# Side-chain replacements in a minibinder against a JAB1/MPN/MOV34 domain protein

The target is a JAB1/MPN/MOV34 metalloenzyme domain-containing protein from the bacterial candidate phyla.

Target sequence: MGSLRIAADLLAAMRAHGEETFPDECCGALLREAGGSLSLRRWTNIQNQLHRDDPEKHPRNARTAYYIDPKELLAVTRELDEAGGAIAALYHSHPDHAAYFSAEDRARAVIEDWDEPIYPDAAYIVLSVMGGEARDIKAFVWDDDAREFVEQDVEADQ

Starting binder sequence: MTREQQIVDTIERLTMKIPIYVVVKRRYNKAMADSDAAAKGLHAELETLDKQRTELLNKLNALEA

Predicted structure:
């Protein structure tokens, strides 16, 4: 099993985000600038809005699901296109559950009709938040030969 | 559809167009190395997707106002 090294301050910001939104899932990204530096971008999880507005289509609330605000995602996508940057990682939290990559997580990461990953070079990071405290972090990366996401450990880079 | 259902539908439609644009742009960048004809078709598709993303964003903002 390989490992992904992430600056300690970025991991701390990610943990803080997951703790602040507990018991709801958080979501966000690590953005790579053209010069190679990384920054954390928090996104709004709008799952509670979707659940309220159309519970038949969205039977789960933010305690067990997340949905990235598409206005925020579009803005980031356009920002990166203009600046020559990329999404290096996408993260979300699992309140009171382990850090695993679910079938639903995979479904959000690929375009189903094409069986093609949206961000084949990005890591998907899952943060476990147990009782309001950030715990395990795992990363999942696309393996093009296996056509699967494979788990990697996450390590702080001092 | 109710206003709330229109908002949810618009959110879902915008959410679907964003990753499609991302993938088509990656294909476009790759095609630029191969042929003008392949790249031209993908460029036209990107223009259409960008207009659709903008229209859905504007509709969503109007519905939420």
């Amino acid at each position: 099993m390989g490992s992904l090294r992430i600056a300690a301050d970025l991991l701390a910001a990610m943990r803080a985000h997951g703790e602040e939104t507990f018991p709801d899932e958080c979501c966000g990204a690590l953005l790579r600038e053209a010069g190679g530096s990384l920054s954390l971008r928090r996104w709004t999880n709008i799952q509670n809005q979707l659940h309220r507005d159309d519970p038949e289509k969205h039977p789960r609330n933010a305690r067990t699901a997340y949905y990235i605000d598409p206005k925020e995602l579009l803005a980031v996508t356009r920002e990166l296109d203009e600046a020559g940057g990329a999404i290096a990682a996408l993260y979300h939290s699992h309140p009171d559950h382990a850090a695993y990559f679910s079938a639903e997580d995979r479904a959000r990461a690929v375009i189903e009709d094409w069986d093609e990953p949206i961000y084949p070079d990005a890591a998907y990071i899952v943060l476990s938040v147990m009782g309001g405290e950030a715990r395990d972090i795992k990363a999942f990366v696309w393996d093009d030969d296996a056509r699967e996401f494979v788990e990697q450990d996450v390590e702080a880079d001092q | 559809m109710t206003r709330e259902q229109q908002i949810v539908d618009t959110i879902e439609r915008l959410t679907m167009k964003i990753p499609i644009y991302v993938v088509v742009k990656r294909r476009y960048n790759k095609a630029m190395a191969d042929s003008d004809a392949a790249a031209k078709g993908l460029h036209a598709e990107l223009e259409t997707l960008d207009k659709q993303r903008t229209e859905l964003l504007n509709k969503l903002n109007a519905l939420e106002a």

All structures and outcomes here are computed predictions, and none has been measured in the laboratory.

## 1. N29R

N29, in the binder's first helix, makes no lasting contact with the target. With N29R, predicted affinity decreases. The arginine only grazes target D81, while binder K25 settles against that aspartate. The charges are complementary, so these contacts do not explain the loss.

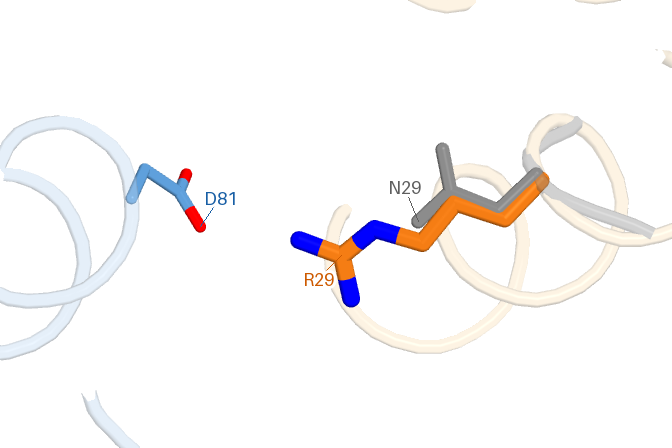
N29R beside target D81, with the old side chain gray, the new one orange and target residues blue, as in all close-ups. Here and below, any dashes link polar atoms that lie close in one sampled model; only those that persist from model to model count as bonds in the text.

## 2. P19H

P19H replaces a first-helix proline resting against target I118. Predicted affinity decreases sharply. The histidine only brushes target L73 and Y119, the binder shifts, and its D50 and R53 lose their target contacts. In these surroundings, the larger ring appears difficult to accommodate.

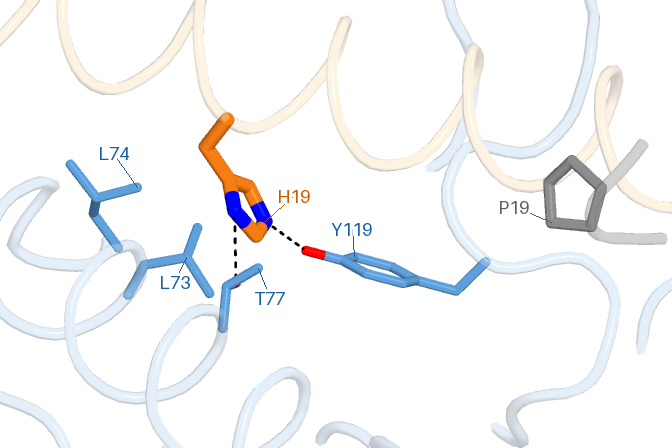
P19H near target L73, L74, T77 and Y119, with the old binder superimposed on the new pose.

## 3. E12Q, I18R and V23N

E12 forms a salt bridge with target K57 and a hydrogen bond with H58. I18 lies against target P70, L73 and L74, and V23 against I111, W114 and E116. Combining E12Q, I18R and V23N causes a large decrease in predicted affinity, and the binder cannot be placed reliably. Losing a charge pair and making hydrophobic contact sites polar could both contribute.

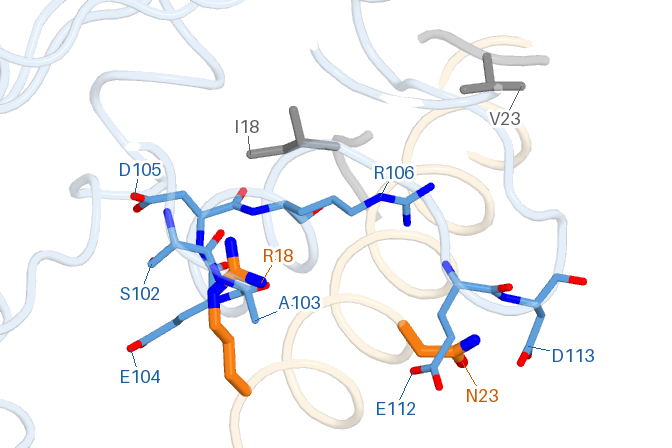
V23N and I18R overlaid on the earlier pose, with target S102 to R106, E112 and D113.

## 4. D50S

D50S removes a second-helix salt bridge to target R78. Predicted affinity decreases steeply. The serine keeps no stable contact, and binder L57 leaves target L74, although V24 gains contact with target W114. The second helix probably suffers because nothing here substitutes for the bridge.

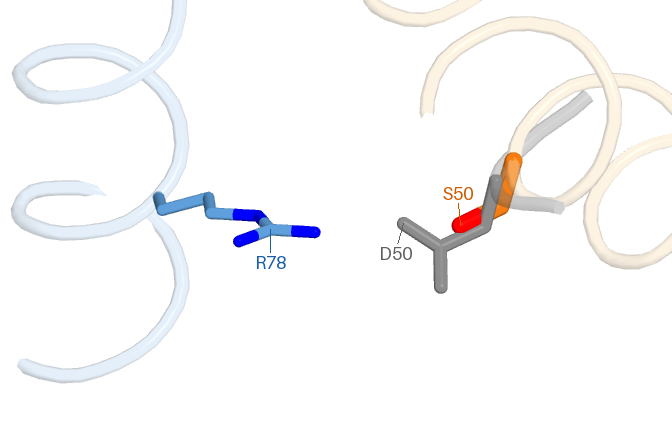
D50S with target R78.

## 5. V22T, V23T and R27N

V22 contacts target I118 and Y119, V23 meets I111, W114 and E116, and R27 lies against W114 while pairing with E116. V22T, V23T and R27N together bring a large decrease in predicted affinity, leaving no dependable binding position. Threonine has valine's shape but adds a hydroxyl that is costly to bury, and asparagine lacks arginine's reach and charge. Their separate effects are unknown.

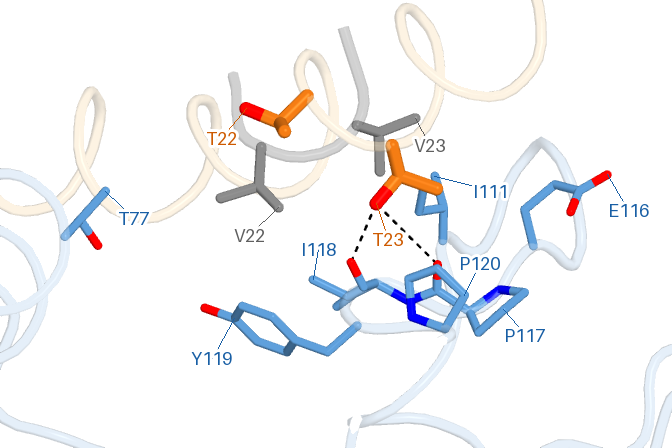
V23T and V22T with target T77, I111 and E116 to P120.

## 6. R27K

R27K keeps the positive charge of the residue that contacts target W114 and bridges to E116. Predicted affinity decreases. The lysine loses W114 and scarcely reaches E116, suggesting that arginine's flat guanidinium group matters as well as its charge.

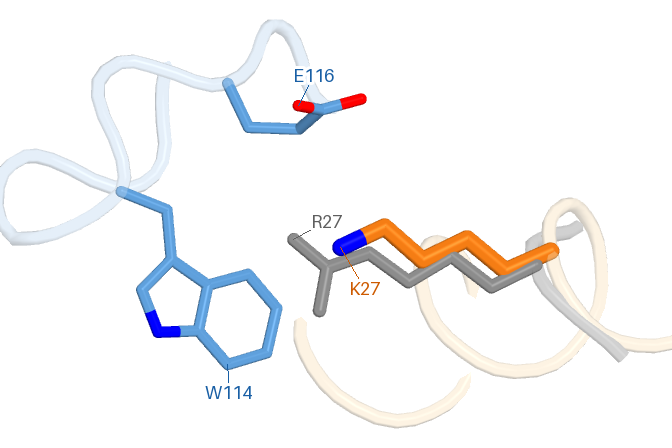
R27K with target W114 and E116.

## 7. Y21E

Y21, on the first helix, lightly touches target D81. Under Y21E, predicted affinity decreases. The glutamate finds no lasting partner. Binder V24 and K25 gain contacts, but D50 and T54 release target R78, and L57 loses target L74. A negative charge near D81 may unsettle this region.

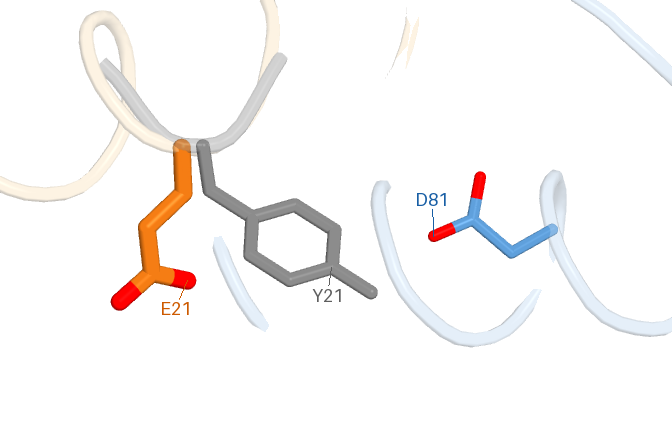
Y21E with target D81.

## 8. P19E

P19E puts an acid in place of the proline against target I118. The decrease in predicted affinity is large, and no credible pose emerges. A carboxylate is probably a poor match for this hydrophobic surface.

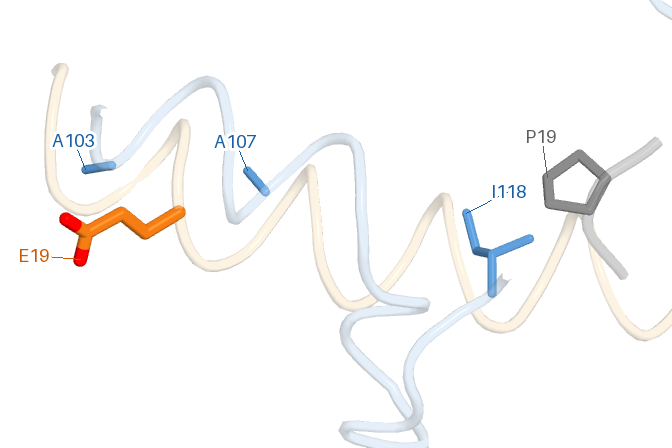
P19E overlaid on the earlier pose, with target A103, A107 and I118.

## 9. E64H

E64, near the end of the second helix, forms a salt bridge with target K71. Predicted affinity decreases with E64H. The histidine has no persistent partner, while binder K25 moves against target D81. The lost bridge may matter in this design, although that need not make it indispensable.

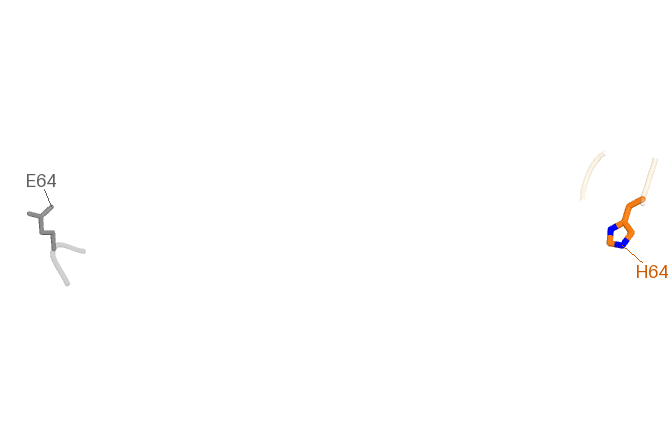
E64H with the old binder superimposed on the new pose and no target residue close enough to draw.

## 10. P19F

P19F exchanges the proline beside target I118 for an aromatic residue. Predicted affinity decreases greatly. The phenylalanine contacts target I118 and Y119, but the binder shifts: E4 and V8 leave target D53, V8 also leaves L50, and E4 and I11 engage target K71. The ring seems to gain its local fit at the expense of the helix's placement.

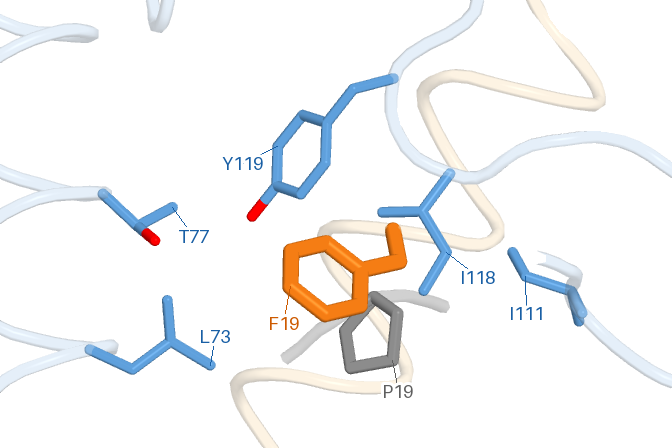
P19F with target L73, T77, I111, I118 and Y119.

## 11. V8L

V8, early in the first helix, sits against target L50, D53 and D54. V8L decreases predicted affinity. The leucine keeps L50 and D54 and reaches H58, but both it and binder E4 lose target D53. The longer side chain may pry this end of the helix out of position.

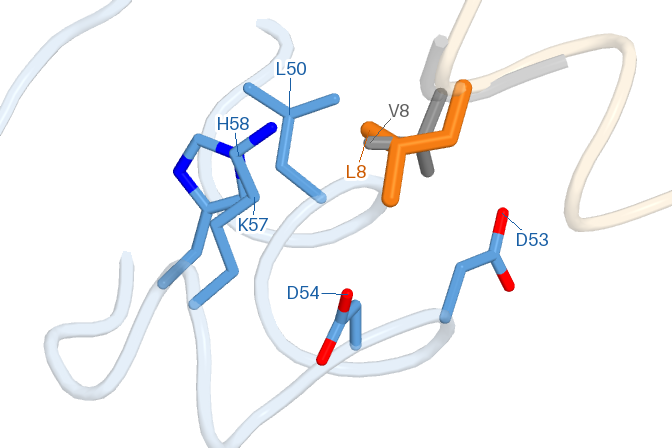
V8L with target L50, D53, D54, K57 and H58.

## 12. E4Q, D9N and T15D

E4 rests against target D53, D9 grazes target K57, and T15 lies against and hydrogen-bonds to target Y67. With E4Q, D9N and T15D, predicted affinity decreases. Q4 retains D53, N9 hydrogen-bonds to K57, and D15 keeps Y67 while adding P70. The contacts give no clear explanation, though partly burying the new aspartate could carry a cost.

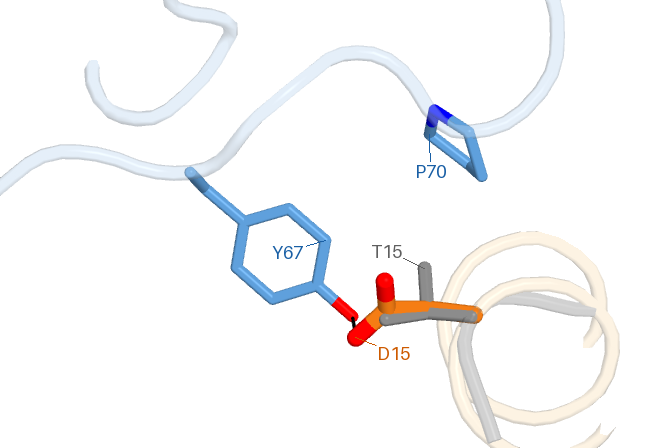
T15D with target Y67 and P70.

## 13. V23A

V23A shortens the side chain that meets target I111, W114 and E116. A large decrease in predicted affinity follows, and the binder's position becomes uncertain. Since this is the only replacement, valine's nonpolar bulk appears central to anchoring the helix.

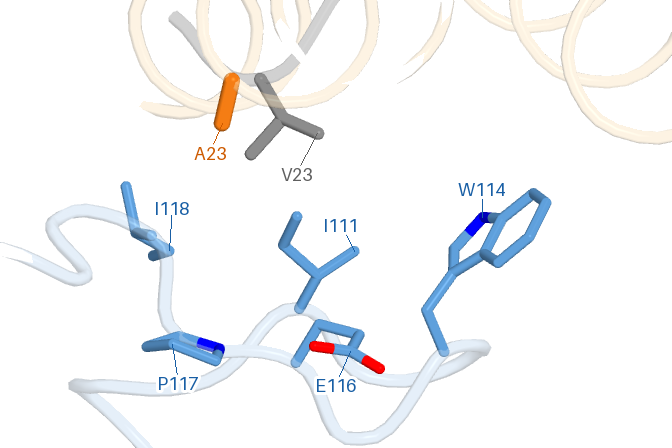
V23A with target I111, W114, E116, P117 and I118.

## 14. P19H, I20M and R26Q

P19 contacts target I118, and I20 skims I111 and W114. R26 bridges to target E116, hydrogen-bonds to the backbone of P117 and I118, and lies against P120. With P19H, I20M and R26Q, predicted affinity increases, and this variant becomes the current lead.

H19 now fits against target I111 and I118, while M20 and the unchanged V24 meet W114. Q26 gives up the salt bridge and the P117 bond but keeps the I118 bond and the P120 contact. Better coverage of the hydrophobic patch may outweigh those losses. Because P19H alone was harmful, its effect evidently depends on the accompanying replacements, and none can take sole credit.

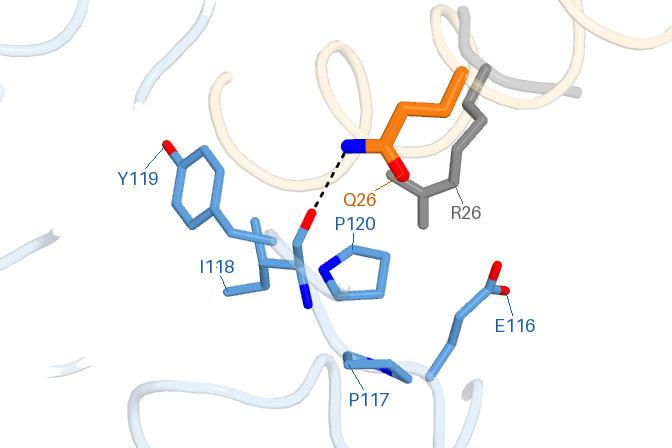
R26Q with target E116 to P120.

## 15. V22F, R27F and L57I

In the current lead, V22 touches target I118 and Y119, R27 engages W114 and E116, and second-helix L57 rests against K71 and L74. V22F, R27F and L57I decrease predicted affinity severely, and no trustworthy complex results. Crowding by the rings, the lost salt bridge or altered branching at position 57 could be responsible.

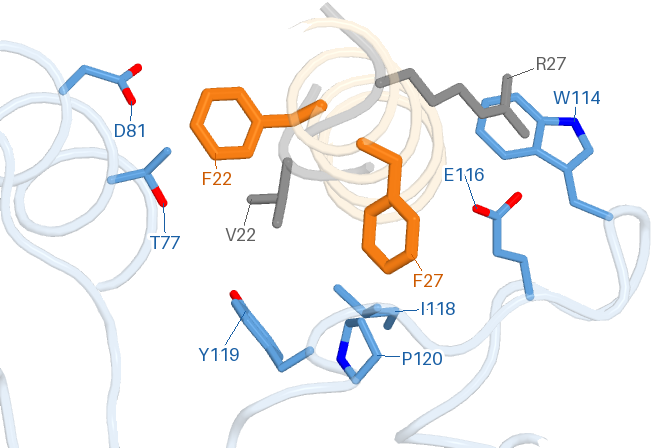
R27F and V22F overlaid on the earlier pose, with target T77, D81, W114, E116 and I118 to P120.

## 16. R53M

Binder R53, on the second helix, lies against target L74 and close to the like charge of R78. Predicted affinity increases with R53M, which is carried forward into the current lead. Methionine preserves the L74 contact, and binder Y21 now rests against target T77 and D81. The likely benefit is a long, flexible side chain without the electrostatic repulsion.

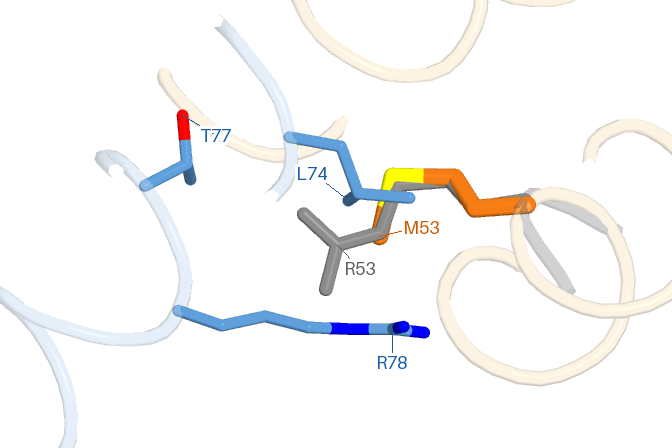
R53M with target L74, T77 and R78.

## 17. E64K

E64K reverses the charge of the residue paired with target K71. Predicted affinity is essentially unchanged, and the current lead retains E64. The lysine loses the bridge and just reaches target Q49. The bridge thus appears dispensable here, although the contacts do not explain why histidine fared worse in the starting design.

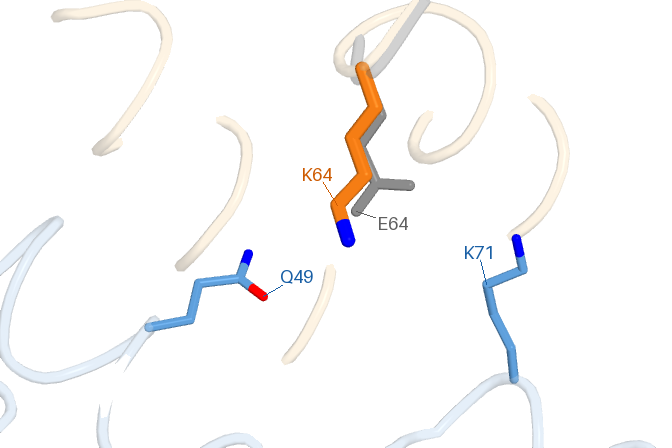
E64K with target Q49 and K71.

## 18. Y21F, D50S and K51R

Y21 contacts target T77 and D81 and hydrogen-bonds to the latter. Binder D50 bridges to target R78, and K51 has no stable partner. With Y21F, D50S and K51R, predicted affinity holds about level, so none is retained.

F21 preserves the ring contacts without the hydrogen bond, R51 remains unengaged, and binder I18 gains target T77. S50 now hydrogen-bonds to target R78, which it failed to do in variant 4. This may compensate for the lost bridge, perhaps helped by the absence of binder R53, but several residues differ between the two variants.

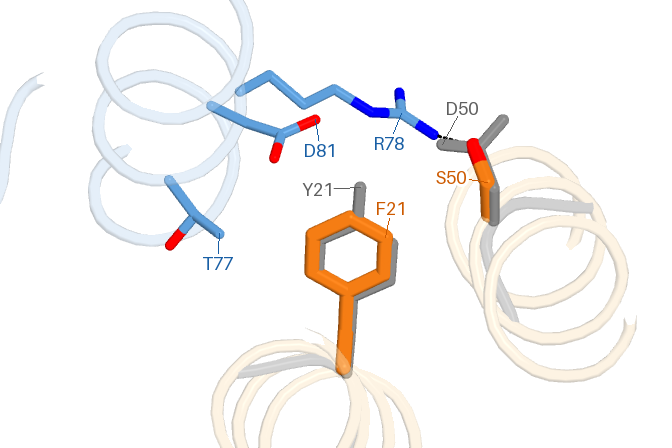
Y21F and D50S with target T77, R78 and D81.

## The final design and the target's preferences

The best design is variant 16, which carries P19H, I20M, R26Q and R53M. Its interface is modelled with confidence, and its predicted affinity is far higher than that of the starting binder.

Final binder sequence: MTREQQIVDTIERLTMKIHMYVVVKQRYNKAMADSDAAAKGLHAELETLDKQMTELLNKLNALEA

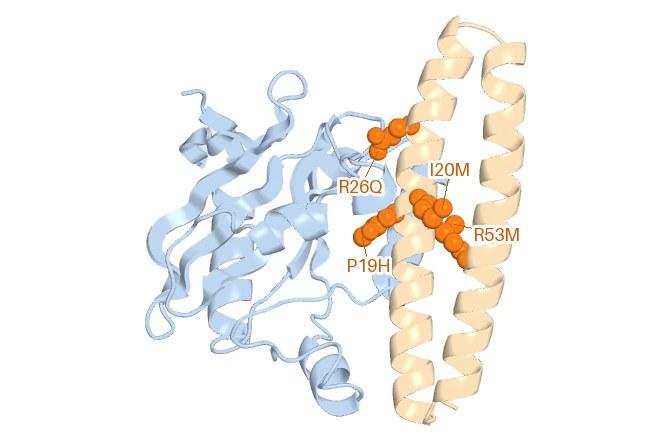
The final complex, with the target pale blue, the binder pale orange and side chains that differ from the start shown as orange spheres.

The predictions favor a first helix that covers the target's I111, W114, I118 and Y119 with closely fitted side chains. Valine at binder position 23 and arginine at 27 have direct support, as does compact valine at 8, against target L50. I11, I18 and V22 supply further nonpolar contacts and E12 pairs with target K57, though none was tested alone. H19, M20 and Q26 are favored as a set, and position 21 suits an aromatic ring beside target T77 and D81.

On the second helix, the predictions favor an uncharged, nonpolar residue at 53 against target L74, and a partner for target R78 at 50, most dependably aspartate. The salt bridge at 64 appears less important. They disfavor shrinking V23, enlarging V8, replacing P19 in isolation, placing an acid at 19 or 21, and setting a positive charge at 53 beside target R78.